The binder covers an exposed strand edge and the neighbouring helices and loops of a FAS1-like dehydratase domain-containing protein from Martelella. It is an 82-residue minibinder that lays one strand along that edge and rests a helix on either side.

Target sequence: MTGWHFRRDALGREVGPYSWTIEACRIAALCEAIGESSEIHFDEEAARRAGYAGIVAPPTFAHVIDEETARQAREQGNPTVLDLIGADLRHIVHGSETYDLFAPMLSGDTVTIRHRIDGFELKKGGALDLARVTSRIGHPERGLLTTLSRIYIHVRPEGAA

Starting binder: PMWSREELRRAAEQFIAYLKRRSDDPDSPPRRRLRMIRVPRISVSEDDGRQRITLDRLAYFDPDSPGAELADELLDELDDDD

The predicted pose of the binder on its target:
Amino acid sequence: MTGWHFRRDALGREVGPYSWTIEACRIAALCEAIGESSEIHFDEEAARRAGYAGIVAPPTFAHVIDEETARQAREQGNPTVLDLIGADLRHIVHGSETYDLFAPMLSGDTVTIRHRIDGFELKKGGALDLARVTSRIGHPERGLLTTLSRIYIHVRPEGAA
Amino acid sequence: PMWSREELRRAAEQFIAYLKRRSDDPDSPPRRRLRMIRVPRISVSEDDGRQRITLDRLAYFDPDSPGAELADELLDELDDDD
Repeated sequence: MTGWHFRRDALGREVGPYSWTIEACRIAALCEAIGESSEIHFDEEAARRAGYAGIVAPPTFAHVIDEETARQAREQGNPTVLDLIGADLRHIVHGSETYDLFAPMLSGDTVTIRHRIDGFELKKGGALDLARVTSRIGHPERGLLTTLSRIYIHVRPEGAA
Repeated sequence: PMWSREELRRAAEQFIAYLKRRSDDPDSPPRRRLRMIRVPRISVSEDDGRQRITLDRLAYFDPDSPGAELADELLDELDDDD
């Protein structure tokens, strides 16, 4: 099954780790882009008054970390998750994103991200091919901060068997 | 908990709106220009030691793909099979 389907030889492979130090300006940029204005995302003193050691990333910030580290991988000539599973933009749909939030991500945190290709499944009589990927974002002292689980979907092209 | 349920839901809604604006922007890179063709279902839950947001059926397609309408129909049925 190698035509329009995800590449099954990617099963169980891991990508990373990649490291990134979260900068306050990147938190502010996402918050501005999404329309979030709470001061804990912009002002260190406000974050401290709310009980945080630094400027707080919004709950969906794992999306930014994933994009930044994918950019790093491409610049280094390394495969991304999408490369390993053979993702094709002509057939791809992002089916779901699930964020599990265990602890906040803060400005100044140096985090690692690791991705694992967890499985593949055909659905809808073989018209949809699903790939499940889990990304884990950890901190050296505070442990697991966030997981981002994604389902990618290839849709069978017209005329394909 | 880090967030109230209301804060998590609002964050999810804001993020979905942002993804739609980004996908509709002709200056976005190709991987960001995938069309959002339906409103994702948001669920928020809390359990011991973690909080969860799920954006179900984000449903991006390449707007130039010849199969985009067919894919939309197939994805529309996805929840009915779950």

All structures and binding changes here come from computation, and none is measured in the lab. Each mutant is compared with the parent sequence, meaning the best design up to that point.

With E77Q, L78Y and D82N at the binder's C-terminal end, the binder is predicted to bind just as before. Tyr78 spreads across target Lys123, Lys124, Leu128 and Leu130, where leucine reached only Lys124, and Gln77 keeps its backbone hydrogen bond to Lys124. Neutral Asn82 gives up the salt bridge to target Lys123, so gains and losses may cancel.

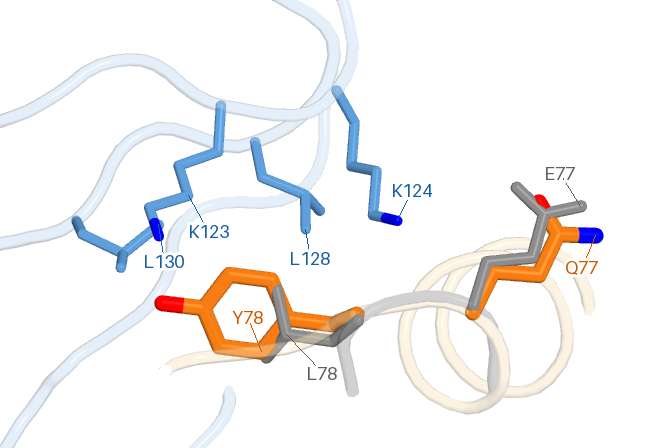
L78Y and E77Q beside target Lys123, Lys124, Leu128 and Leu130, with old side chains gray, new ones orange and target residues blue. Here and below, any dashes link polar atoms that lie close in one sampled model; a bond that most other predictions lack is treated as absent in the text.

Under the E46L mutant, interaction with the target is modelled as unaffected. This position in the binder's first strand makes no lasting target contact as either glutamate or leucine.

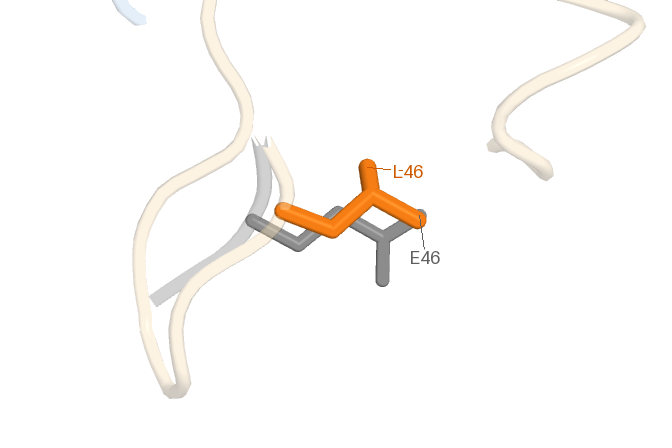
E46L, with no target residue near enough to draw.

Once R10H, Q14Y and L58N are introduced, binding is expected to decrease. In the binder's first helix, His10 loses arginine's salt bridge to target Glu36, and Tyr14 lies against Ile34 and Glu36 without glutamine's hydrogen bond to the Gly35 backbone. In the loop after the second strand, Asn58 only grazes target His94, and binder residues 57 and 58 both lose their backbone bonds to Gly95. Any of these losses could contribute.

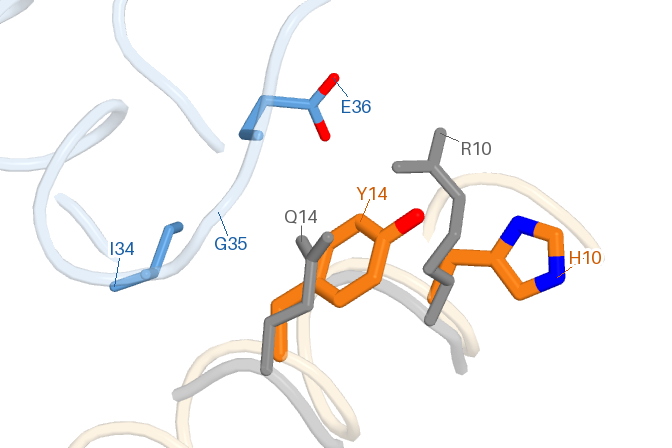
Q14Y and R10H with target Ile34, Gly35 and Glu36.

In the prediction, A11G with R52Q and L55E appears to compromise binding. Gly11 removes the first helix's methyl contact with target Pro59. On the binder's second strand, Gln52 replaces a salt bridge to target Asp100 with a hydrogen bond. Glu55 keeps its backbone pairing with target Glu97 but brings two negative charges together. Repulsion is a plausible cause, though it is not tested alone.

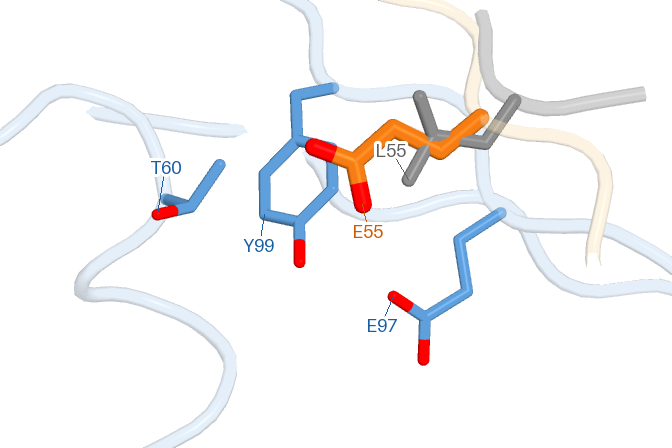
L55E with target Thr60, Glu97 and Tyr99.

Per the model, S65D with L75Y and L78W probably leaves recognition of the target intact. In the binder's second helix, Tyr75 trades contact with target Val93 for Ile153 and a hydrogen bond to the Gly95 backbone, while Trp78 extends beyond Lys124 to Lys123, Leu130 and Ile153. Asp65, in the preceding loop, loses serine's hydrogen bond to the target Arg90 backbone. The added bulk fits, without a net gain in this combination.

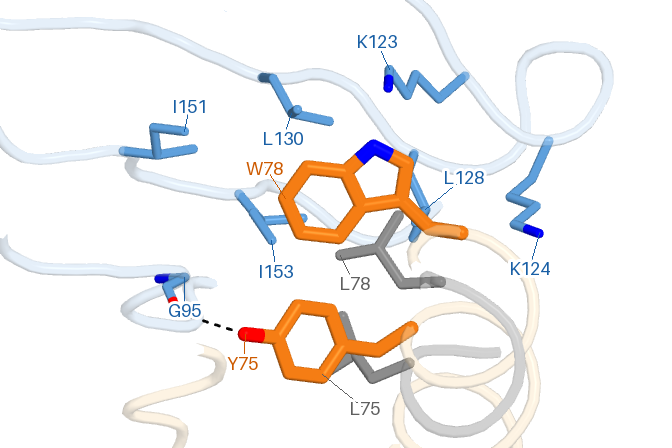
L78W and L75Y with target Gly95, Lys123, Lys124, Leu128, Leu130, Ile151 and Ile153.

With M2I, Y18F and R57L, predicted binding remains much the same. Near the binder's N terminus, the shorter Ile2 keeps target Ala103 and Pro104 but no longer reaches Leu101 or Phe102. Phe18 covers target Ala33 and Ile34 as tyrosine does, suggesting that the hydroxyl is dispensable. Leu57 retains the backbone bond to target Gly95 and adds contact with His94.

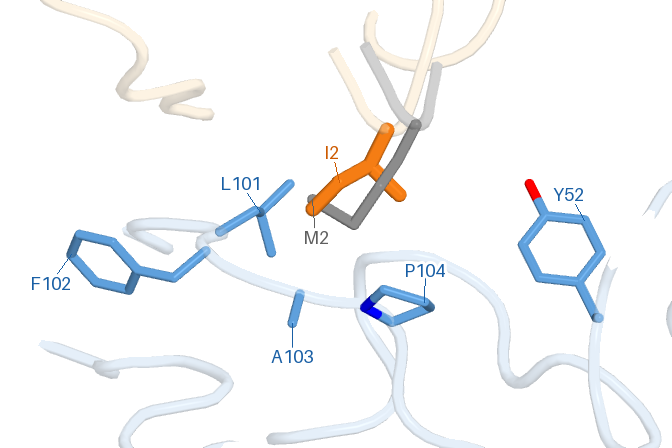
M2I with target Tyr52, Leu101, Phe102, Ala103 and Pro104.

Under the A59I mutant, the computed interaction is essentially unaffected. This binder loop residue loses its backbone hydrogen bond to target His94 and instead rests against Val93. The hydrophobic contact may compensate for the missing bond.

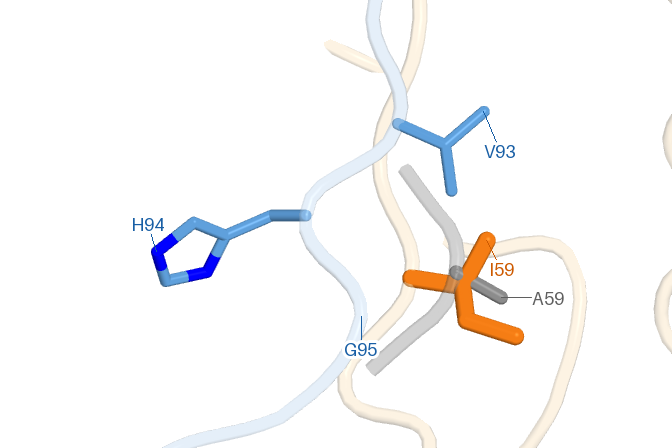
A59I with target Val93, His94 and Gly95.

Once L70S is introduced, binding is expected to stay level with the parent sequence. Neither side chain at this position in the binder's second helix holds a contact with the target, which probably explains the tolerance.

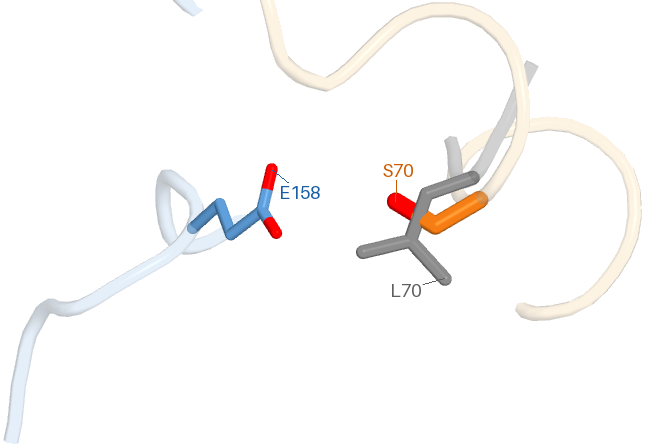
L70S with target Glu158.

In the model, L58S appears to be neutral. Binder Ser58 gives up leucine's contact with target Glu97, but keeps the backbone bond to Gly95 and adds a hydrogen bond to the His94 backbone. A polar residue can evidently fit here while the pairing survives.

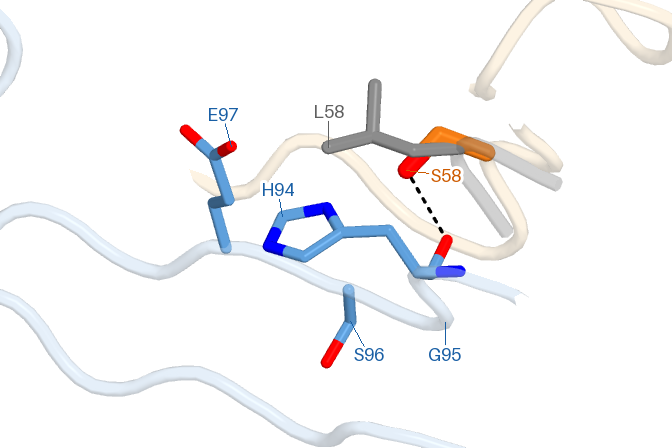
L58S with target His94, Gly95, Ser96 and Glu97.

Per the model, R52K probably leaves recognition unchanged. Like arginine, lysine on the binder's second strand lies over target Thr98 and forms a salt bridge with Asp100, so either positive side chain seems to serve.

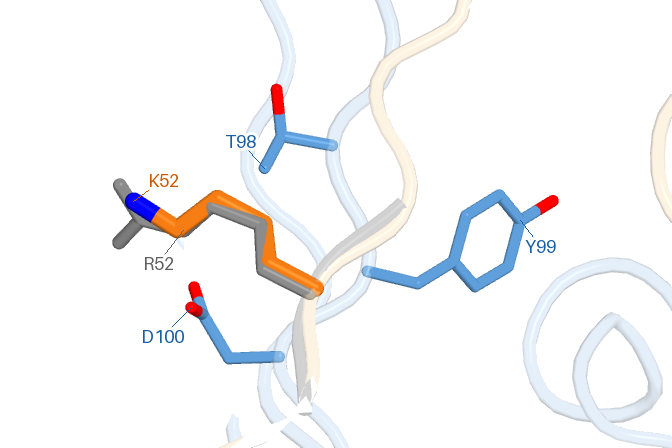
R52K with target Thr98, Tyr99 and Asp100.

With W3F, R57L and F61I, the binder is predicted to bind more avidly, and this mutant becomes the parent sequence. Phe3 keeps tryptophan's contact with target Pro59 and picks up Leu101, covering less of the surface around His41. Leu57 again adds contact with target His94. Where the loop's Phe61 met only target Val93, Ile61 forms a backbone hydrogen bond with Ile92 and nestles against Ile92, His94 and Tyr152, although binder Leu58 loses its bond to Gly95. Extended pairing and aliphatic packing could explain the gain, but no single mutation is isolated, and R57L also occurs in a neutral mutant.

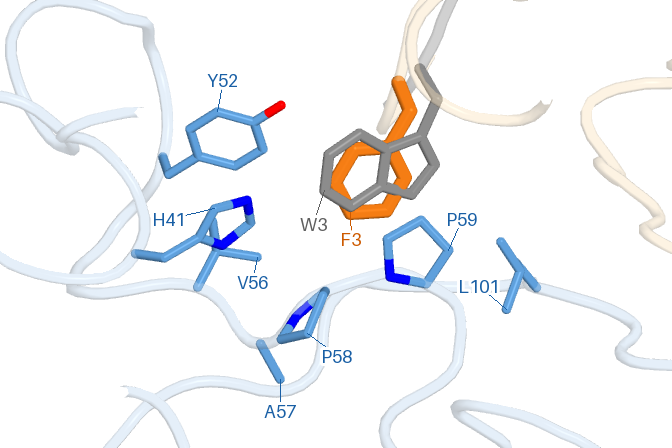
W3F with target His41, Tyr52, Val56, Ala57, Pro58, Pro59 and Leu101.

Under the L58F mutant, interaction with the target is predicted to be unaffected. Binder Leu58 now only brushes the target, whereas Phe58 makes backbone bonds to His94 and Gly95 and contacts Ile153. Binder Ile61 loses its contact with His94, perhaps offsetting this, and the parent sequence stays.

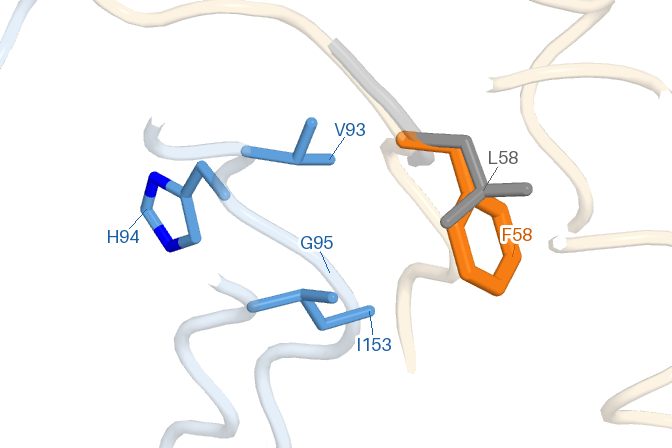
L58F with target Val93, His94, Gly95 and Ile153.

Once A59N is introduced, binding is expected to fall below that of the parent sequence. Binder Asn59 loses the backbone bond to target His94 and scarcely meets Val93, and binder Ile61 loses its bond to Ile92. Isoleucine also drops the His94 bond without penalty in the earlier parent sequence, so the trouble may be that polar asparagine offers no packing in exchange and unsettles the loop.

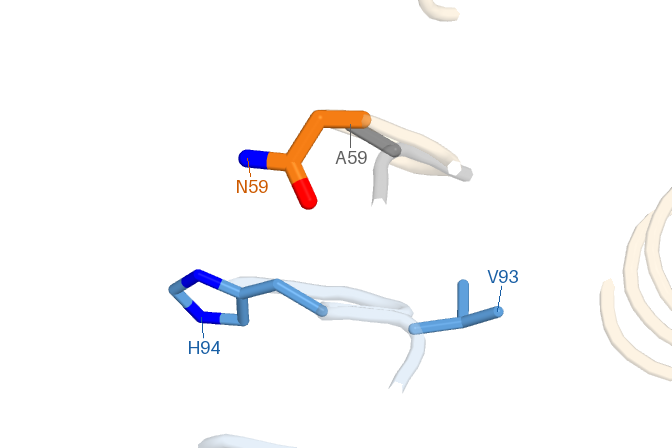
A59N with target Val93 and His94.

In the prediction, G67V appears to boost binding, and it joins the parent sequence. Glycine in the loop before the binder's second helix makes no lasting contact, while valine lies against target His91 and Val155. Neighbouring binder Pro66 also gains contact with target Arg90. The branched side chain probably fills an empty hydrophobic spot and may stiffen the loop.

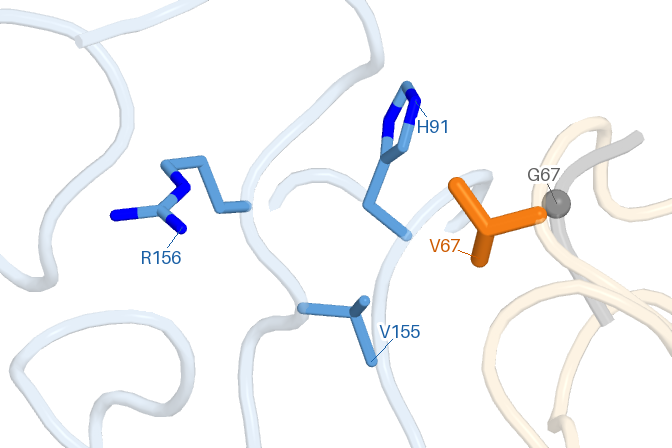
G67V with target His91, Val155 and Arg156.

Per the model, L58P with A59I and D79L probably impairs recognition severely. Binder Pro58 loses even leucine's glancing contacts, and Ile59 again swaps the backbone bond to target His94 for contact with Val93. Position 79 in the second helix engages the target neither before nor after. Farther away, binder Arg32 loses its salt bridge to target Glu67. Proline is the likeliest cause, since it restricts the backbone and has no amide hydrogen for pairing, but it is not tested alone.

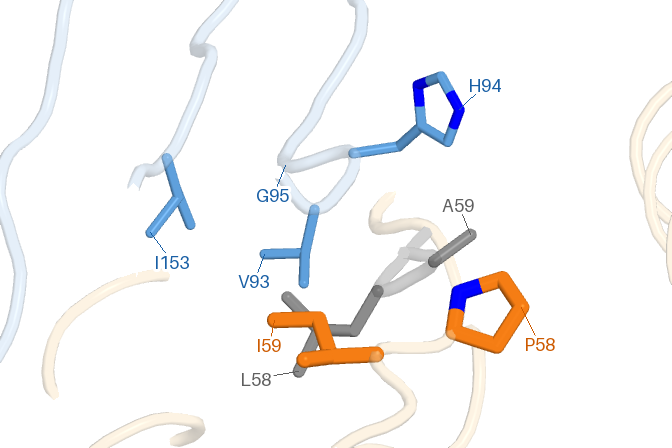
A59I and L58P with target Val93, His94, Gly95 and Ile153.

The best design carries W3F, R57L, F61I and G67V. It is predicted to bind far better than the starting binder, with a confidently modelled interface.

Final binder: PMFSREELRRAAEQFIAYLKRRSDDPDSPPRRRLRMIRVPRISVSEDDGRQRITLDLLAYIDPDSPVAELADELLDELDDDD

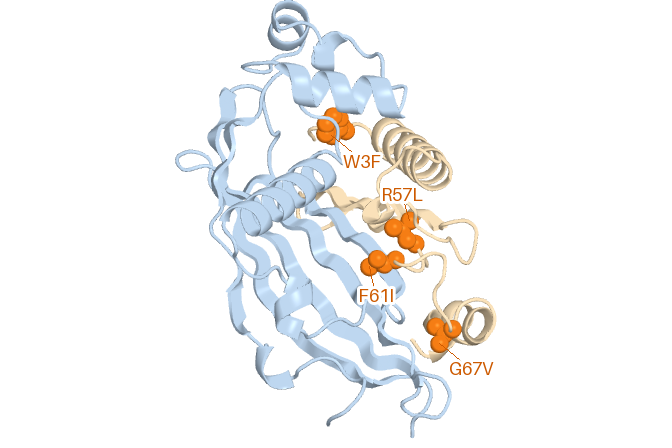
The final complex, with the target pale blue, the binder pale orange and side chains that differ from the start as orange spheres.

The predictions favor a binder that pairs its backbone along the target edge from Ile92 to Leu101, using binder positions 51, 53, 55, 57, 59 and 61. Along this stretch, the best design has positive side chains at 50 and 52 facing target Asp100, and aliphatic ones at 55, 57 and 61. Valine is favored over glycine at binder position 67, against target His91 and Val155.

On the flanks, hydrophobic binder residues 2, 3, 8 and 11 cover target Pro59 and the Leu101 to Pro104 patch, and aromatics at 15 and 18 cover His63 and Ile34. Binder arginines 22 and 32 meet target Glu67, while leucines 74, 75 and 78 cover the surface around Leu128, Leu130 and Ile153. Larger rings at 58, 75 and 78 bring no predicted gain in the mutants tried.

The predictions argue against asparagine at binder position 59. Less certainly, because these come in combinations, they also disfavor proline at 58, an acid at 55 beside target Glu97, and stripping the first helix of its contacts with target Gly35, Glu36 and Pro59.